The target, a Roadblock/LAMTOR2 domain-containing protein from Thiosocius teredinicola, has the sequence: MNAKSNVKEVMNKKLKPILSELRNFSNDIEAAAVMSRDGINIASVMDDTVDPDRLGAMCASLLSLGDKTSAELKRGKLKQVLIEGEQGCILMVQIGQRAVLAVVSKPTSNLGMVFLEAKKTVKTIIDSKLI

The starting design is an 88-residue minibinder: SPTSEDVALEILQILDVGGVTDDDQIRLAFTLVPSMVDNTKDVKELKGILKKAKKVLKNKEKEGNTKIADRLKDLIKYIEEKIKKLEQ

The two are predicted to dock like this:
Amino acid sequence: MNAKSNVKEVMNKKLKPILSELRNFSNDIEAAAVMSRDGINIASVMDDTVDPDRLGAMCASLLSLGDKTSAELKRGKLKQVLIEGEQGCILMVQIGQRAVLAVVSKPTSNLGMVFLEAKKTVKTIIDSKLI
Amino acid sequence: SPTSEDVALEILQILDVGGVTDDDQIRLAFTLVPSMVDNTKDVKELKGILKKAKKVLKNKEKEGNTKIADRLKDLIKYIEEKIKKLEQ
């Protein structure tokens, strides 16, 4: 195992406990993932309903458009993107300059608490020096 | 409790001797190490990352691995610019 080291495996081992805590915060959270801005999965915890590679690719496209939109309309550096659909939400929150936390949730009356917990998770990741 | 330097050195070691050939692994390494550099304000720690990056570059050039070597050259330049700014 150590002779054939893998960056994803190293980072997943370090980040998965943090993501599991976020996932367990609420039964409404279906997935939590950390990914690069260009969509490469770094670590994830998922229900069976979510494919982490497809999530990464879709988030990368949304973040790219969000960046351009924010810059064009002079809103500055992108901080987060929320997609709210009839069957739940996808929240993408910046982790530093190069990574993002994605949270996929069912419909919930407590979306504000999901946002708050996602932001706390980002702070934990940064404070732990993992990204 | 690892430092950003510790994480950067671990990833650079994986690039050096981990048999990394997968494009996603290479792209991830060159996302994460610059992130660790961004988080590192101590010039001594940045010089440690720089020294390791130069060692890995030398090894990848010997192996003929131009894909990783070219990205390491960009990383090295990035670290050198940050050190220069901090020492001003």
């Amino acid at each position: 195992m150590n002779a054939k080291s893998n960056v994803k495996e190293v980072m997943n081992k370090k980040l998965k406990p943090i993501l599991s805590e976020l996932r367990n915060f609420s039964n409404d959270i279906e997935a939590a993932a950390v990914m690069s801005r260009d969509g490469i999965n770094i670590a994830s915890v998922m229900d069976d309903t979510v494919d982490p590679d497809r999530l990464g690719a879709m988030c990368a496209s949304l973040l790219s458009l969000g960046d351009k939109t924010s810059a064009e309309l002079k809103r500055g550096k992108l901080k987060q993107v929320l997609i709210e659909g009839e069957q739940g939400c996808i929240l993408m929150v910046q982790i530093g300059q190069r990574a993002v936390l994605a949270v996929v949730s069912k419909p919930t009356s407590n979306l504000g608490m999901v946002f708050l917990e996602a932001k706390k998770t980002v702070k934990t990741i940064i404070d732990s020096k993992l990204i | 409790s690892p430092t950003s330097e510790d994480v950067a050195l671990e990833i650079l070691q994986i690039l050096d001797v981990g048999g990394v050939t997968d494009d996603d692994q290479i792209r991830l390494a060159f996302t994460l190490v610059p992130s660790m550099v961004d988080n590192t304000k101590d010039v001594k720690e940045l010089k440690g990352i720089l020294k390791k990056a130069k060692k890995v570059l030398k090894n990848k050039e010997k192996e003929g691995n131009t894909k990783i070597a070219d990205r390491l050259k960009d990383l090295i330049k990035y670290i050198e610019e940050k050190i220069k700014k901090l020492e001003q």

The site combines the target's nonpolar V7, V10, M11, I40 and I42 with its charged K14, D38 and R98 and its C-terminal tail, K129 to I131. The binder meets it mainly with its first two helices. All structures and binding effects described here are computed, not measured.

Round 1 changes V to T at position 7, in the binder's first helix, where the valine only grazes target M11. Following this change, the complex is predicted to be more stable, and the variant becomes the incumbent, the design on which further changes are made. The threonine lies against target K14, while binder S1 and N39 gain contact with target K129. A small polar group probably suits this spot beside a lysine.

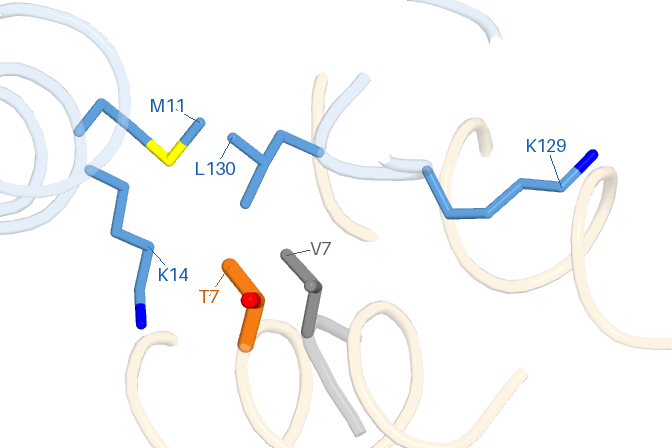
V to T at position 7, with the old side chain gray, the new one orange, and target M11, K14, K129 and L130 blue. Dashes in these pictures mark polar contacts in a single prediction; the description keeps to bonds found in a majority of the models.

Round 2 changes S to F at position 1, a loop residue resting on target K129. The model reports impaired binding, so serine stays. The phenylalanine finds no lasting partner, and binder N39 also loses target K129. The ring is probably left exposed, with nothing to offset those losses.

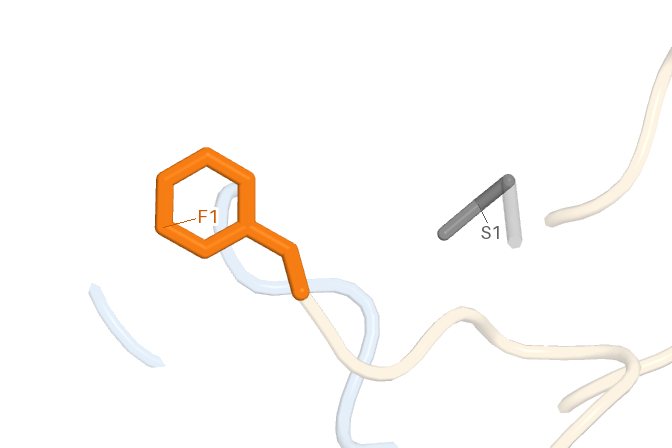
S to F at position 1, with the old binder laid onto the new pose and no target residue near enough to draw.

Round 3 changes N to L at position 39, in the second helix. The asparagine touches target K129 and hydrogen-bonds to the backbone of target I131. The target is expected to find this variant a looser partner, and it is dropped. Leucine touches both residues, but its side chain cannot form the hydrogen bond, which is the likely cost.

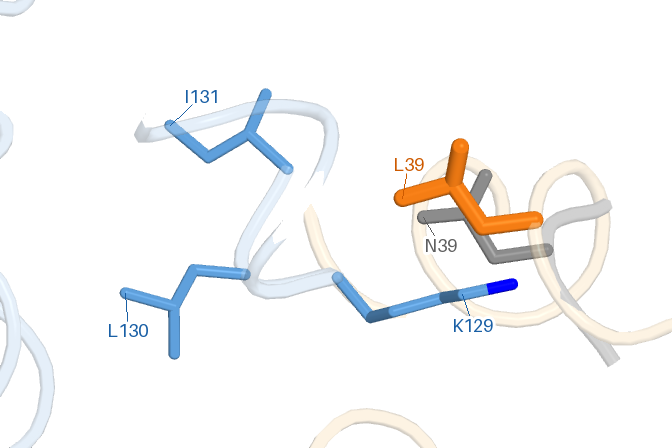
N to L at position 39, beside target K129, L130 and I131.

Round 4 changes Q to H at position 25 and T to I at position 31, both in the second helix. The glutamine touches target N6 and hydrogen-bonds to the backbone of target V7; the threonine brushes target R98. With the pair, the modelled association seems to deteriorate, and neither is kept. Histidine touches target N6 and V7 without the hydrogen bond, and isoleucine meets target S36. The missing bond may matter, but the two effects cannot be separated.

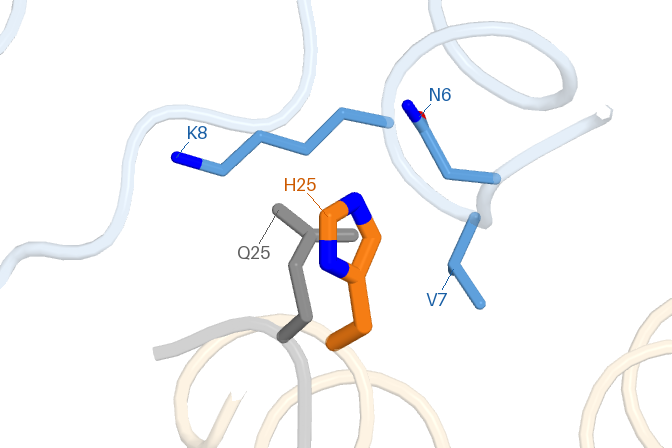
Q to H at position 25, beside target N6, V7 and K8.

Round 5 changes I to V at position 11, where the first helix rests on target V7. The computed complex is more stable, and this becomes the incumbent. Valine keeps the same partner, while binder T7 and Q25 gain hydrogen bonds to the target backbone at K129 and K8, respectively. Some contacts go, including binder T7 with target K14, so the smaller side chain may let the helix settle differently.

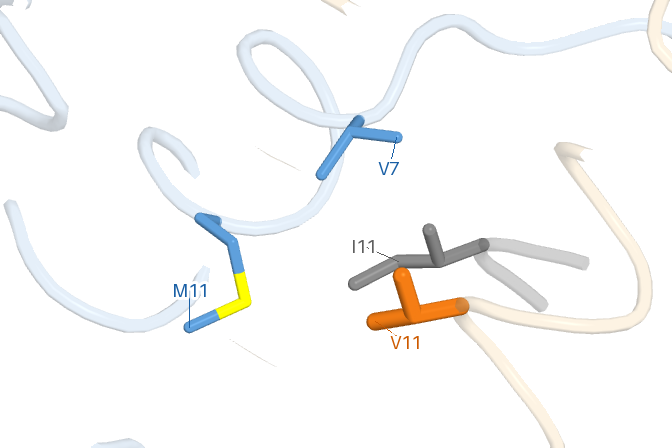
I to V at position 11, beside target V7 and M11.

Round 6 changes V to E at position 17, a first-helix site with no persistent target contact, and M to R at position 36, where the second helix meets target K129 and I131. The prediction is improved binding, and both are carried forward. The glutamate only skims target S5. Arginine keeps methionine's partners and hydrogen-bonds to the backbone of target I131, while binder T7 bonds further to the tail's backbone. A better-held tail is a plausible cause, though neither change is tested alone.

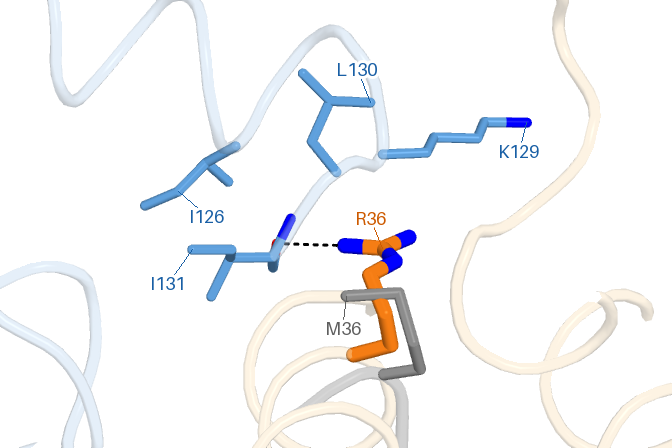
M to R at position 36, beside target I126, K129, L130 and I131.

Round 7 changes E to D at position 10 and R to F at position 36. The first-helix glutamate touches target V10 and forms a salt bridge with target K14; the arginine holds the tail. The target is predicted to find this a far looser partner, so the incumbent stands. The shorter aspartate keeps the bridge but loses target V10. Phenylalanine lies on target L130 and I131 without hydrogen bonding, and binder T7 loses some bonds to the tail. Either change could contribute.

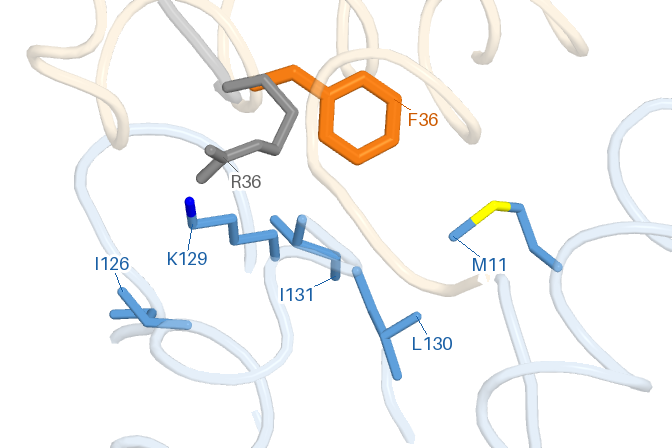
R to F at position 36, beside target M11, I126 and K129 to I131.

Round 8 changes V to E at position 20, a loop residue in faint contact with target V7. The modelled association seems to hold, and without a gain valine stays. The glutamate has no steady partner, suggesting that this position is peripheral.

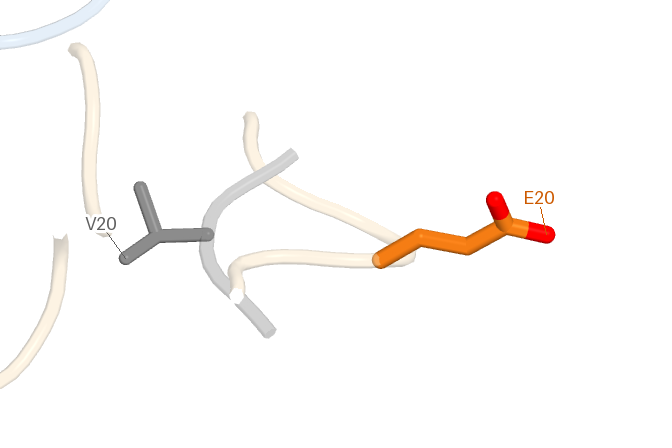
V to E at position 20, with the old binder laid onto the new pose and no target residue near enough to draw.

Round 9 changes R to E at position 27 and L to F at position 28, in the second helix. The arginine forms a salt bridge with target D38 and touches target I40; the leucine sits among target V7, K8 and I42. The resulting complex is predicted to be less stable and is set aside. Phenylalanine adds target I40 and N41 to leucine's partners, but glutamate puts a negative charge beside target D38. Repulsion may outweigh the wider packing, although the ring's own effect is unknown.

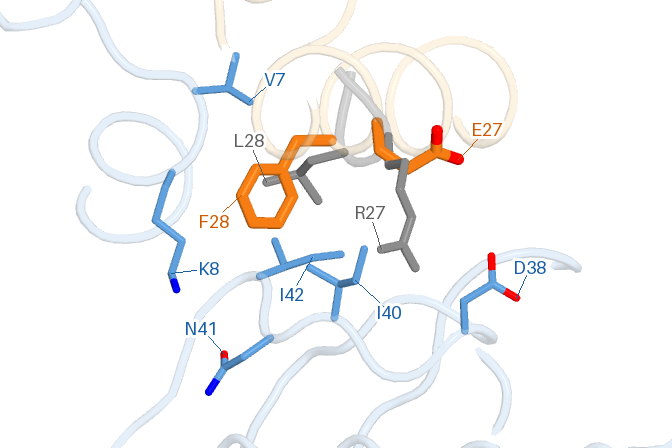
R to E at position 27 and L to F at position 28, beside target V7, K8, D38 and I40 to I42.

Round 10 changes R to S at position 36, replacing the arginine that lies on target K129 and bonds to target I131. The model reports greatly impaired binding, and arginine stays. Serine scarcely reaches target I131, and binder T7 loses part of its hold on target K129 and L130. The two binder positions appear to secure the tail together.

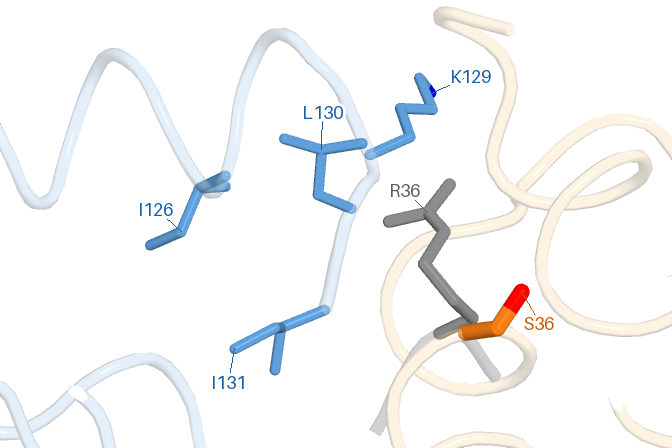
R to S at position 36, beside target I126 and K129 to I131.

Round 11 changes P to R at position 34, where the second helix touches target R98. The target is expected to find an essentially unchanged partner, and the incumbent remains. The new arginine also lies against target R98, where any benefit from packing may be cancelled by like charges.

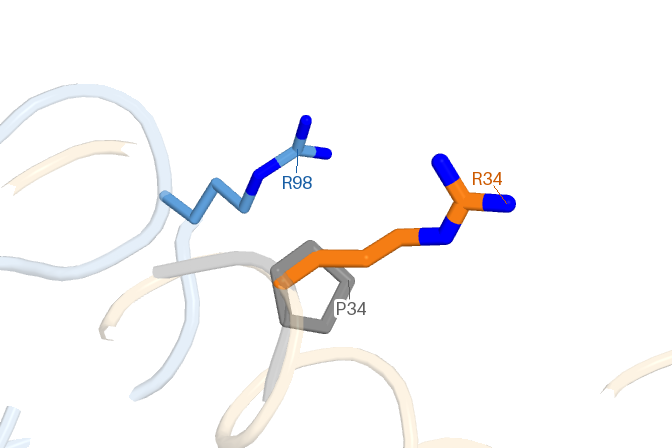
P to R at position 34, beside target R98.

Round 12 changes P to Y at position 34 and S to A at position 35. The proline touches target R98, and the serine target I131. With both, the computed association seems to improve, giving a new incumbent. Tyrosine and alanine each rest on target R98. Aromatic rings pair well with arginine, and both replacements suit a helix better than their predecessors, so the credit could belong to either.

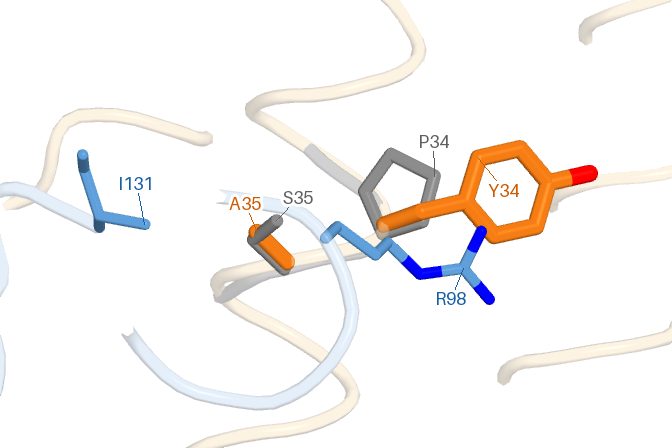
P to Y at position 34 and S to A at position 35, beside target R98 and I131.

Round 13 changes A to Y at position 35, where the alanine's methyl group meets target R98. The predicted complex is much less stable, so alanine stays. Tyrosine reaches target R98 and I131, but binder V11 loses target V7 and binder E45 loses target K129. Its bulk probably shifts the binder out of its fit.

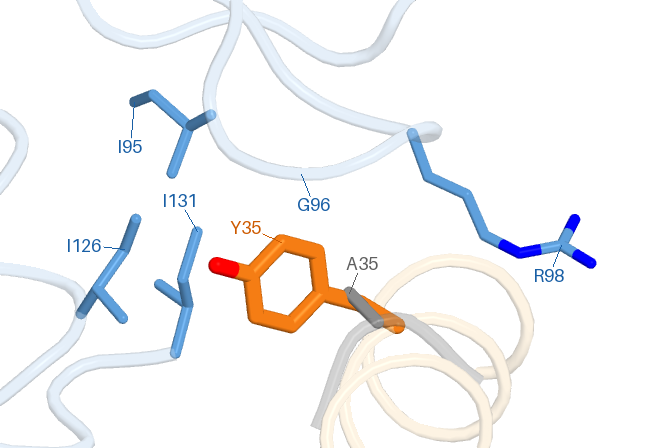
A to Y at position 35, beside target I95, G96, R98, I126 and I131.

Round 14 changes R to I at position 36, where the arginine now lies on target K129 and I131 without its earlier hydrogen bond. Computed binding is severely impaired, and the change is discarded. Isoleucine keeps only target I131, and binder T7 loses its hydrogen bonds to the tail. A shorter, branched, nonpolar side chain apparently cannot keep the tail in place.

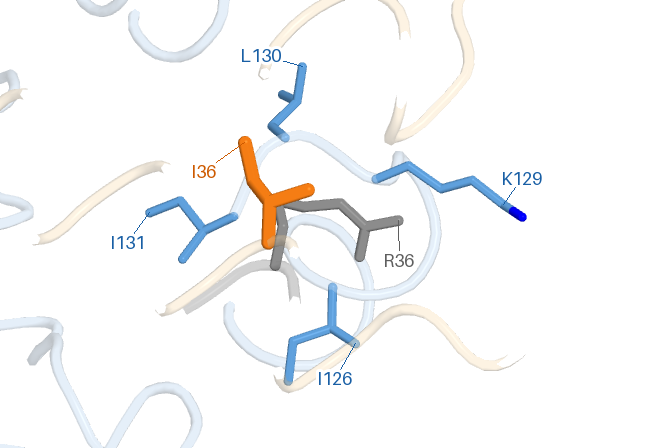
R to I at position 36, beside target I126 and K129 to I131.

Round 15 changes Q to E at position 25, which touches target N6 and bonds to the backbone of target V7. The target is predicted to find this much the same partner, and glutamine is retained. Glutamate preserves both interactions. Together with the histidine variant, this suggests that the hydrogen bond matters more than charge.

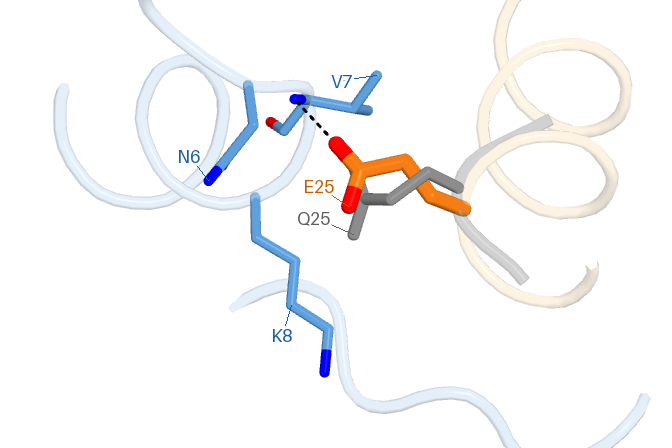
Q to E at position 25, beside target N6, V7 and K8.

Round 16 changes T to W at position 7 and R to D at position 36. The threonine touches target M11 and L130 and bonds to the tail's backbone; the arginine lies on target K129 and I131. The modelled association seems to deteriorate sharply, and neither is kept. Tryptophan holds only target L130, and aspartate makes no lasting contact. Disturbing both holds on the tail probably explains the result.

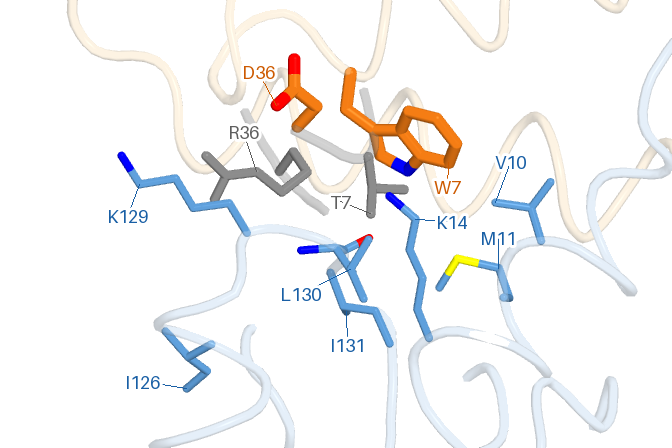
T to W at position 7 and R to D at position 36, beside target V10, M11, K14, I126 and K129 to I131.

The best design comes from round 12 and is predicted to bind far better than the start. It carries T7, V11, E17, Y34, A35 and R36, and its sequence is: SPTSEDTALEVLQILDEGGVTDDDQIRLAFTLVYARVDNTKDVKELKGILKKAKKVLKNKEKEGNTKIADRLKDLIKYIEEKIKKLEQ

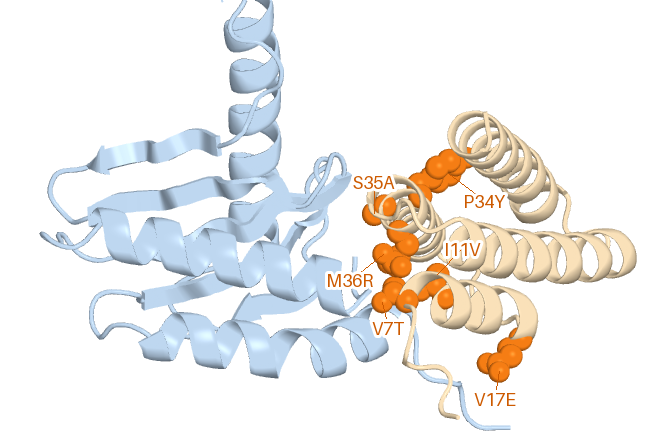
The final complex, with the target pale blue, the binder pale orange and side chains that differ from the start as orange spheres.

Against this target, the predictions favor nonpolar side chains at binder positions 11, 14, 28 and 32, covering target V7, V10, M11, I40 and I42, with valine preferred to isoleucine at 11. Complementary charges surround them: binder E10 with target K14, binder R27 with target D38, binder D38 with target R98, and binder E45 with target K129. Binder position 25 takes glutamine or glutamate to bond to the target backbone. Target R98 is further met by binder Y34, a small A35 and a hydrogen bond from binder Y78.

At the target's tail, the predictions favor a small hydrogen-bonding threonine at binder position 7 together with a long, positively charged arginine at 36. Every variant that gives up this arginine is predicted to bind far worse. Also disfavored are bulk at binder position 35, phenylalanine at 1, leucine at 39 and, less certainly, an acid at 27 facing target D38.